# Side-chain replacements in a minibinder against cytochrome B562

A lone phenylalanine sits in a loop beside the helices that form this site on cytochrome B562 from Pasteurellaceae. It is the site's only aromatic residue, on a surface rich in alanines and amides, with a neighbouring pair of acids. All structures and binding effects here are computed, not measured, and may be mistaken.

Target sequence: MTFSKSWKTGLFAVLAIAALSSGAATANLKDEMRTIASNATTALKTDSAPTFVAALQNLSNAAEQAKQFLPYSLHDQAKDSAAVLDYQSGLQQLIDVSAESITLAEQGDLAQAKKHAEKLIELRDAFHKKYK

Starting binder sequence: SFLKRIIIRLIRRTDRMMQRRQKRHRNLIQKINTAAAAAGLTGPVKGLVKALNEINSKIMDTLFAKVRFLQRLLKALS

This is the structural model for those sequences.
Amino acid sequence: MTFSKSWKTGLFAVLAIAALSSGAATANLKDEMRTIASNATTALKTDSAPTFVAALQNLSNAAEQAKQFLPYSLHDQAKDSAAVLDYQSGLQQLIDVSAESITLAEQGDLAQAKKHAEKLIELRDAFHKKYK
Amino acid sequence: SFLKRIIIRLIRRTDRMMQRRQKRHRNLIQKINTAAAAAGLTGPVKGLVKALNEINSKIMDTLFAKVRFLQRLLKALS
């Protein structure tokens, strides 16, 4: 039980730090996910190609920044762990679809750009459910 | 212990600093992109946004490394 007692004390200290950081990190990820959802909605509603592009640039920027802030469940993981890579891959999907949609809009095909961008809502919702 | 509490406080302070910086940076980028769209300049500001993101990422990486160092130090005191 000596190992168990010393381990539990150290574990509580680590968990307290992780909980405080995770609480803060979770709040920040929520802000980024909210920004992603809001900009996806703006992009789908607008008739302006410049506004569509700006919205998806904002979305892509939020996704890129969120890749630097891990949720609580991943806080003790190595940067190259499967869990961290899956987290970052989900955000990269948002970035990639945004870039493809921006390209379509810049080529003058806003209708097809918006159709492609509909995927962003599904991807954001699936990601947010997985990494709250 | 007293030393552990100081380290916990430093971690918490650094994390709050990182949160505020990210919020300000996100708000700045959104304002730039929105103003550029209103002015018809969304293409020309892409380089500026990229540069600002790179600067912010370097600063945030430094702060994150500080937090990780402090977390390892706290663990070593356990």

The 78-residue binder meets the target with two helices. Each candidate is built from and compared with the reference, the best design so far.

## Candidate 1: R26E

Binder Arg26, in helix 1, forms a salt bridge with target Glu32 and rests against Thr35. Glutamate here is predicted to be harmful. The model finds no reliable placement for the binder, plausibly because an acid now faces an acid.

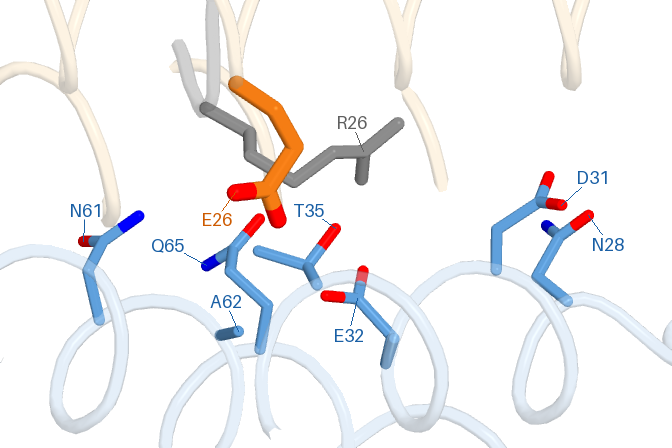
R26E near target Asp31, Glu32 and Thr35, with the old side chain gray, the new one orange and target residues blue. Each close-up shows one of several predicted models, with close polar atoms joined by dashes; only those that persist from model to model count as bonds in the text.

## Candidate 2: T42V and M60L

In binder helix 2, Thr42 grazes target Val53 and Gln57, while Met60 lies against target Phe69. The modelled interface improves, and this pair becomes the reference. Val42 sits more firmly on Val53 and Gln57, Leu60 meets target Gln68 as well as Phe69, and binder Gln22 reaches target Asn28. This comparison alone cannot divide the credit.

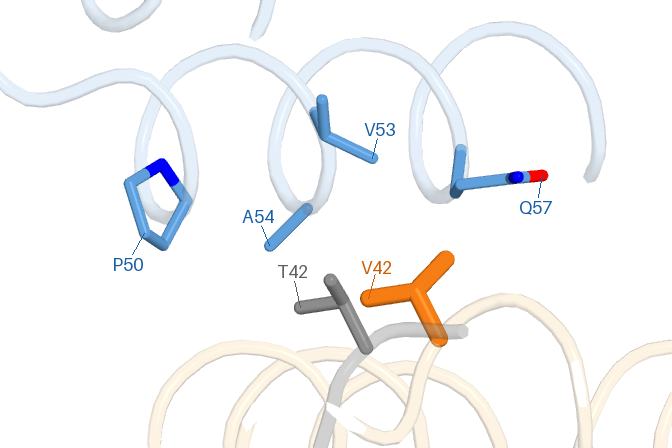
T42V beside target Val53 and Gln57.

## Candidate 3: R26H

In the reference, binder Arg26 pairs with both target Asp31 and Glu32 and touches Thr35. Histidine brings a predicted loss. It hydrogen-bonds to Glu32 and contacts target Ala62 and Gln65, but the binder shifts and the salt bridges disappear. A shorter, mostly uncharged side chain probably suits these acids less well.

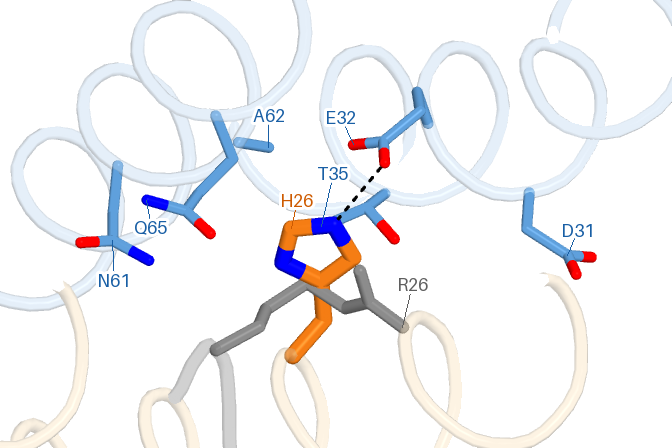
R26H among target Asp31, Glu32, Ala62 and Gln65.

## Candidate 4: Q22I

Gln22, in binder helix 1, contacts target Asn28 and Phe69 and hydrogen-bonds to Glu32. With isoleucine, the design is far less likely to bind, by the model. No dependable complex emerges, perhaps because a branched hydrocarbon offers Glu32 no hydrogen bond.

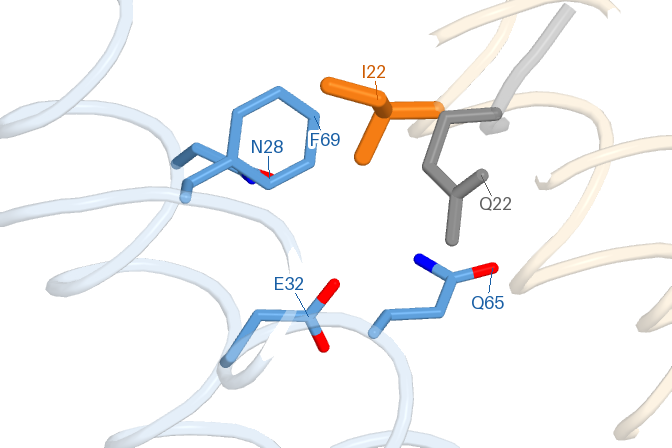
Q22I with target Asn28, Glu32 and Phe69.

## Candidate 5: L60M

Binder Leu60 touches target Gln68 and Phe69. Returning to methionine is predicted to be beneficial and sets a new reference. Met60 keeps the Phe69 contact, and binder Arg26 gains a hydrogen bond to target Thr35. The flexible thioether may fit the ring better than branched leucine. Only T42V now separates the reference from the start, isolating it as a predicted gain, probably from swapping a hydroxyl for a methyl that packs more readily.

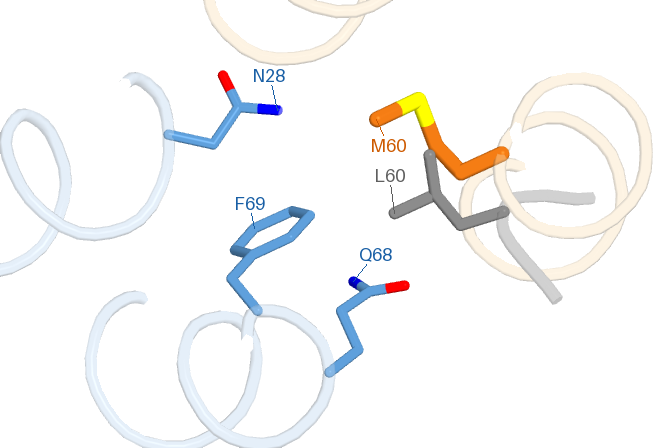
L60M beside target Gln68 and Phe69.

## Candidate 6: D15K

Asp15, in binder helix 1, rests on target Ala24. Reversing its charge gives a large predicted loss. Lys15 reaches target Ser21 and hydrogen-bonds to the Leu20 backbone, but binder Gln19 and Gln22 lose target Ala27 and Asn28, respectively. Accommodating the longer chain may disturb the next helical turns.

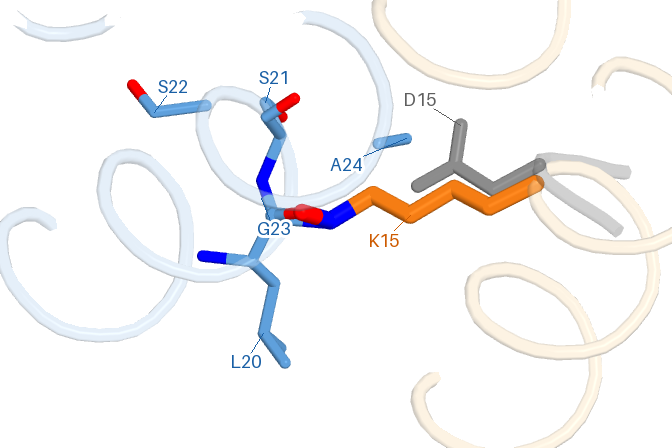
D15K near target Leu20, Ser21 and Ala24.

## Candidate 7: M18H and T34L

On binder helix 1, Met18 covers target Ala24, while Thr34 brushes target Ala54 and Asn58. Together the replacements are predicted to be strongly deleterious, and the binder's position becomes uncertain. Polar histidine may suit the alanine poorly, though either replacement could be responsible.

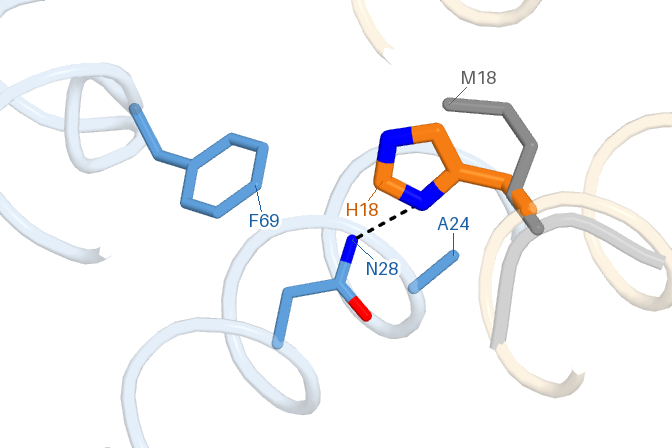
M18H with target Ala24, Asn28 and Phe69.

## Candidate 8: A38K and Q71I

Binder Ala38, in helix 1, skims target Pro50; binder Gln71, in helix 2, lightly contacts target Leu20 and Ser21. The modelled interface deteriorates sharply. Lys38 finds no lasting partner, Ile71 settles on target Ile17, and binder Gln22 loses its hydrogen bond to target Glu32. The new hydrophobic contact may come at the centre's expense.

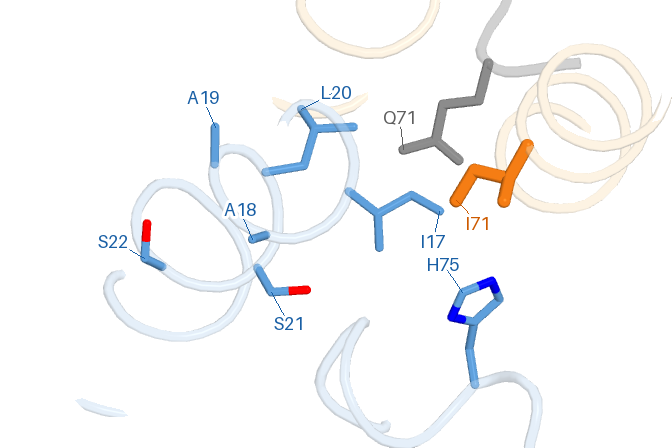
Q71I near target Ile17, Leu20 and Ser21.

## Candidate 9: Q30Y

Gln30, in binder helix 1, lies against target Asn58. Tyrosine is predicted to be very harmful. The model cannot place the binder confidently, possibly because the rigid ring crowds a spot that suits a flexible amide.

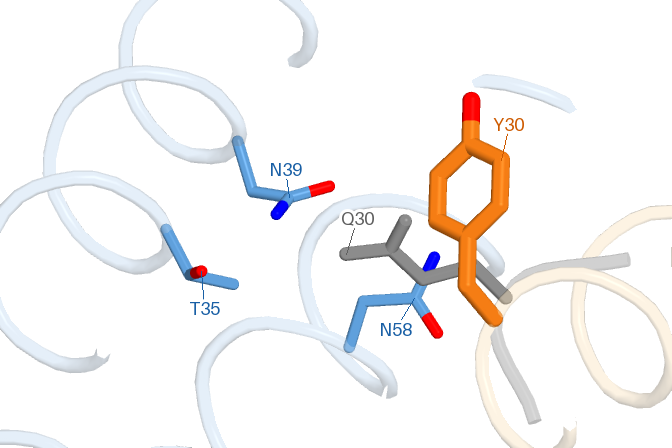
Q30Y among target Thr35, Asn39 and Asn58.

## Candidate 10: N53Y

Asn53, in binder helix 2, hydrogen-bonds to target Asn61. A large predicted loss follows its replacement with tyrosine. No convincing arrangement remains, suggesting that this close amide pairing cannot accommodate a longer side chain.

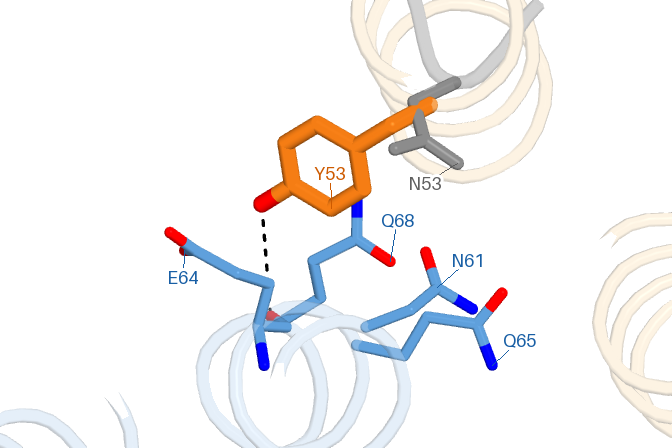
N53Y near target Asn61, Glu64 and Gln65.

## Candidate 11: H25Y

His25, in binder helix 1, only just reaches target Gln65. By the model, tyrosine makes binding much less likely. Tyr25 makes fuller contact with Gln65, so the contacts do not explain the result.

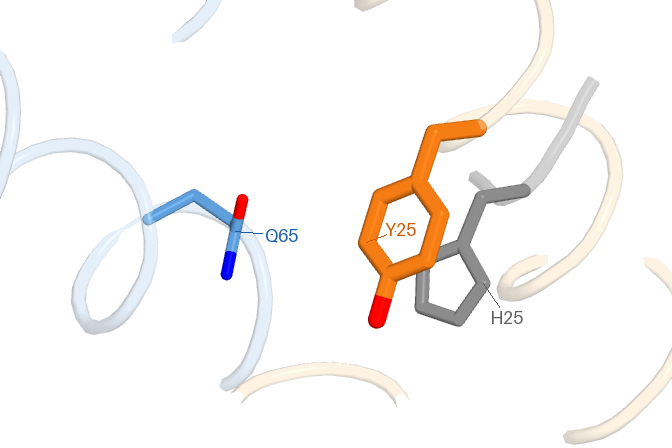
H25Y beside target Gln65.

## Candidate 12: I29M and N53Q

Both binder helices meet target Asn61, Ile29 through packing and Asn53 through a hydrogen bond. Lengthening both is predicted to be highly deleterious. The two contacts survive, but the binder shifts and its Arg26 loses the hydrogen bond to target Thr35. Extra reach at either position may upset the spacing.

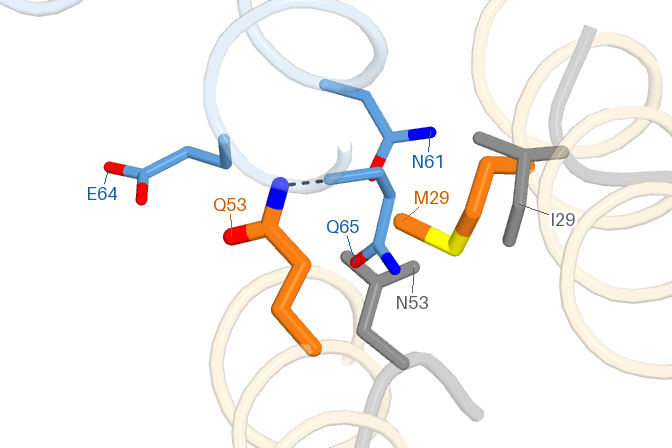
I29M and N53Q around target Asn61, Glu64 and Gln65.

## Candidate 13: K4W and N33Y

In binder helix 1, Lys4 has no consistent target partner, while Asn33 touches target Gln57 and hydrogen-bonds to Asn58. The result is a predicted loss. Trp4 finds target Phe12, and Tyr33 leans on Gln57 and Asn58 without the hydrogen bond. That missing bond may matter, but neither replacement is tested alone.

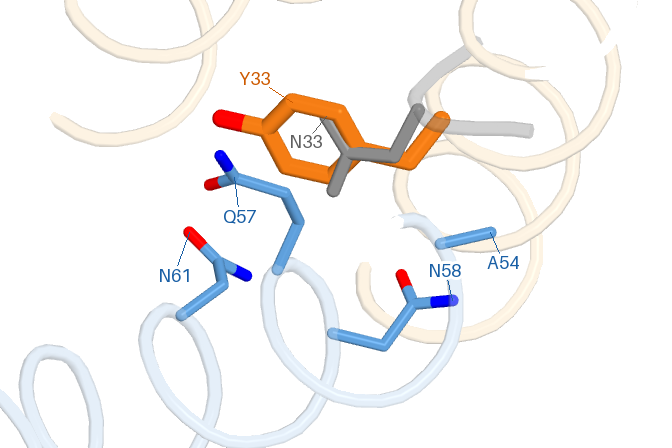
N33Y beside target Gln57 and Asn58.

## Candidate 14: T34L

Binder Thr34, at the fringe of target Ala54 and Asn58, now changes alone. Leucine is predicted to be neutral, and the reference stands. Leu34 merely grazes Ala54. This implicates M18H, alone or in combination, in candidate 7.

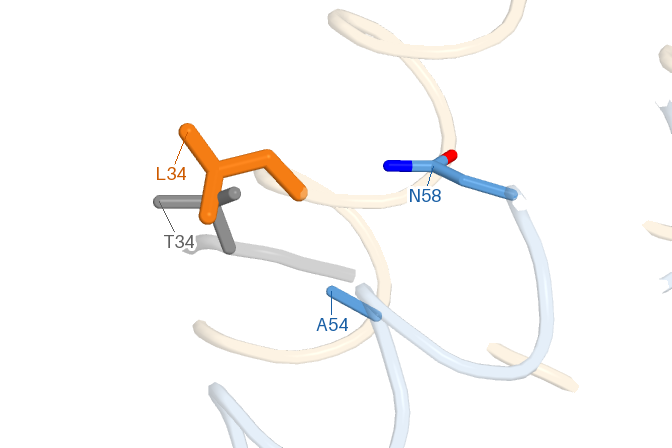
T34L near target Ala54 and Asn58.

## Candidate 15: M18A and R26K

Binder Met18 contacts target Ala24, while binder Arg26 pairs with target Glu32 and hydrogen-bonds to Thr35. The model rates this candidate far less likely to bind and gives it no settled position. Alanine removes packing surface, and lysine keeps the charge without arginine's broad hydrogen-bonding group; either could matter.

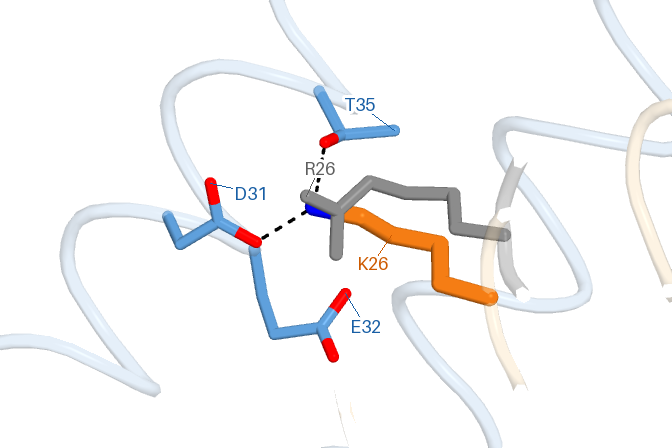
R26K with target Asp31, Glu32 and Thr35.

## Candidate 16: F64Y

Phe64, in binder helix 2, nestles against target Ala25 and Phe69. With an added hydroxyl, the modelled interface deteriorates severely. The binder shifts, and Tyr64 trades both partners for a faint contact with target His75. The likely cause is the cost of burying a polar group on a nonpolar patch.

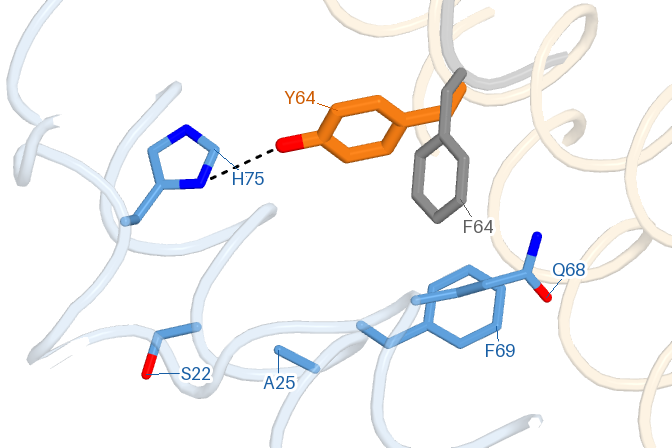
F64Y among target Ala25, Phe69 and His75.

## Candidate 17: Q71I

Binder Gln71, loosely touching target Leu20 and Ser21, now changes without A38K. Isoleucine alone produces a large predicted loss. It again meets target Ile17, while binder Gln19, Gln22 and Asn33 lose packing against target Ala27, Asn28 and Gln57. A larger hydrophobic surface at this edge may draw the interface out of alignment.

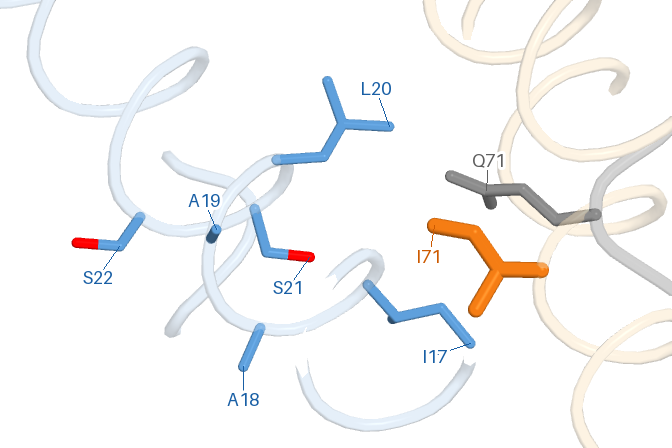
Q71I beside target Ile17, Leu20 and Ser21.

## Candidate 18: Q71T

The same binder Gln71, near target Leu20 and Ser21, becomes threonine. This is predicted to be harmless, with no gain to carry forward. Thr71 brushes target Ile17 and Ser21; being small and polar, it probably leaves the edge loosely engaged.

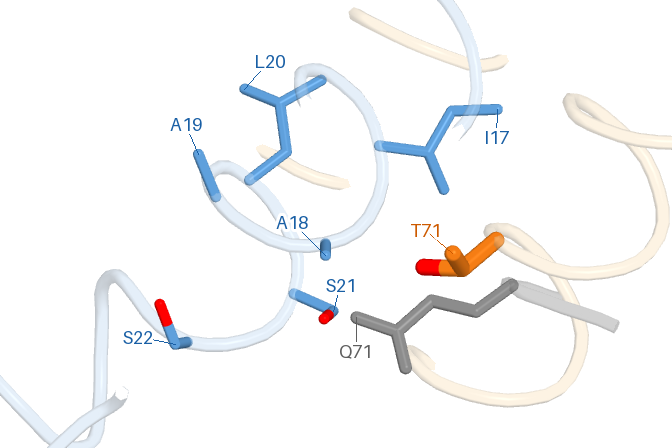
Q71T near target Ile17 and Ser21.

## Candidate 19: Q19E

Gln19, in binder helix 1, rests against target Ala27. Glutamate is predicted to be helpful and joins the reference. Glu19 keeps Ala27 and adds target Ala24. Closer packing may explain the gain, since no salt bridge appears for the new charge.

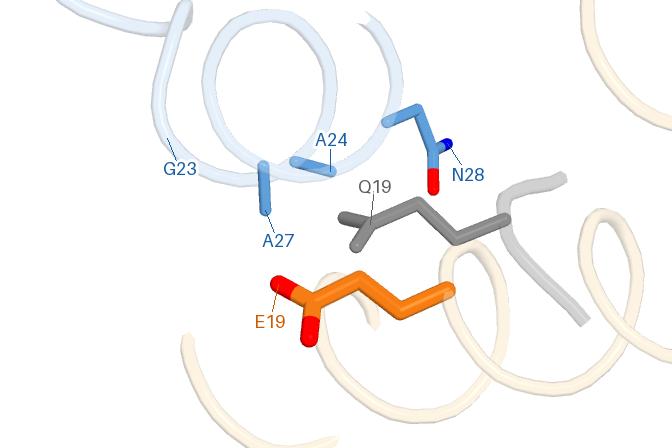
Q19E beside target Ala24 and Ala27.

## The resulting design

Candidate 19 is the best overall. It carries Q19E and T42V, has a confidently modelled interface, and is far more likely to bind than the start, by the model.

Final binder sequence: SFLKRIIIRLIRRTDRMMERRQKRHRNLIQKINTAAAAAGLVGPVKGLVKALNEINSKIMDTLFAKVRFLQRLLKALS

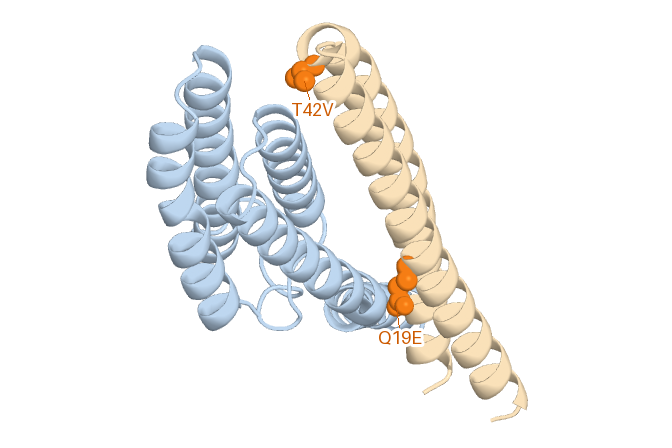
The final complex, with the target pale blue, the binder pale orange, and the Q19E and T42V side chains as orange spheres.

## What this target wants

The predictions favor a polar centre with closely fitted packing on either side. Binder Arg26 supplies charge and hydrogen bonding to target Glu32 and Thr35, while binder Gln22 links target Glu32 and Gln65. Along the target's amide-rich helix, the preferred binder residues are hydrogen-bonding asparagines at 33, 53 and 56, with Ile29 and Gln30 alongside.

On one flank, binder Met60 and Phe64 give target Phe69 nonpolar partners, and binder Asp15, Met18 and Glu19 gather around target Ala24. On the other, valine suits binder position 42 better than threonine.

The predictions disfavor an acid or histidine at binder position 26, lysine at 15, isoleucine at 22 or 71, leucine at 60, and tyrosine at 25, 30, 53 or 64. Leucine at 34 and threonine at 71 are tolerated. New contacts at the rim appear to be a poor trade when central ones are lost.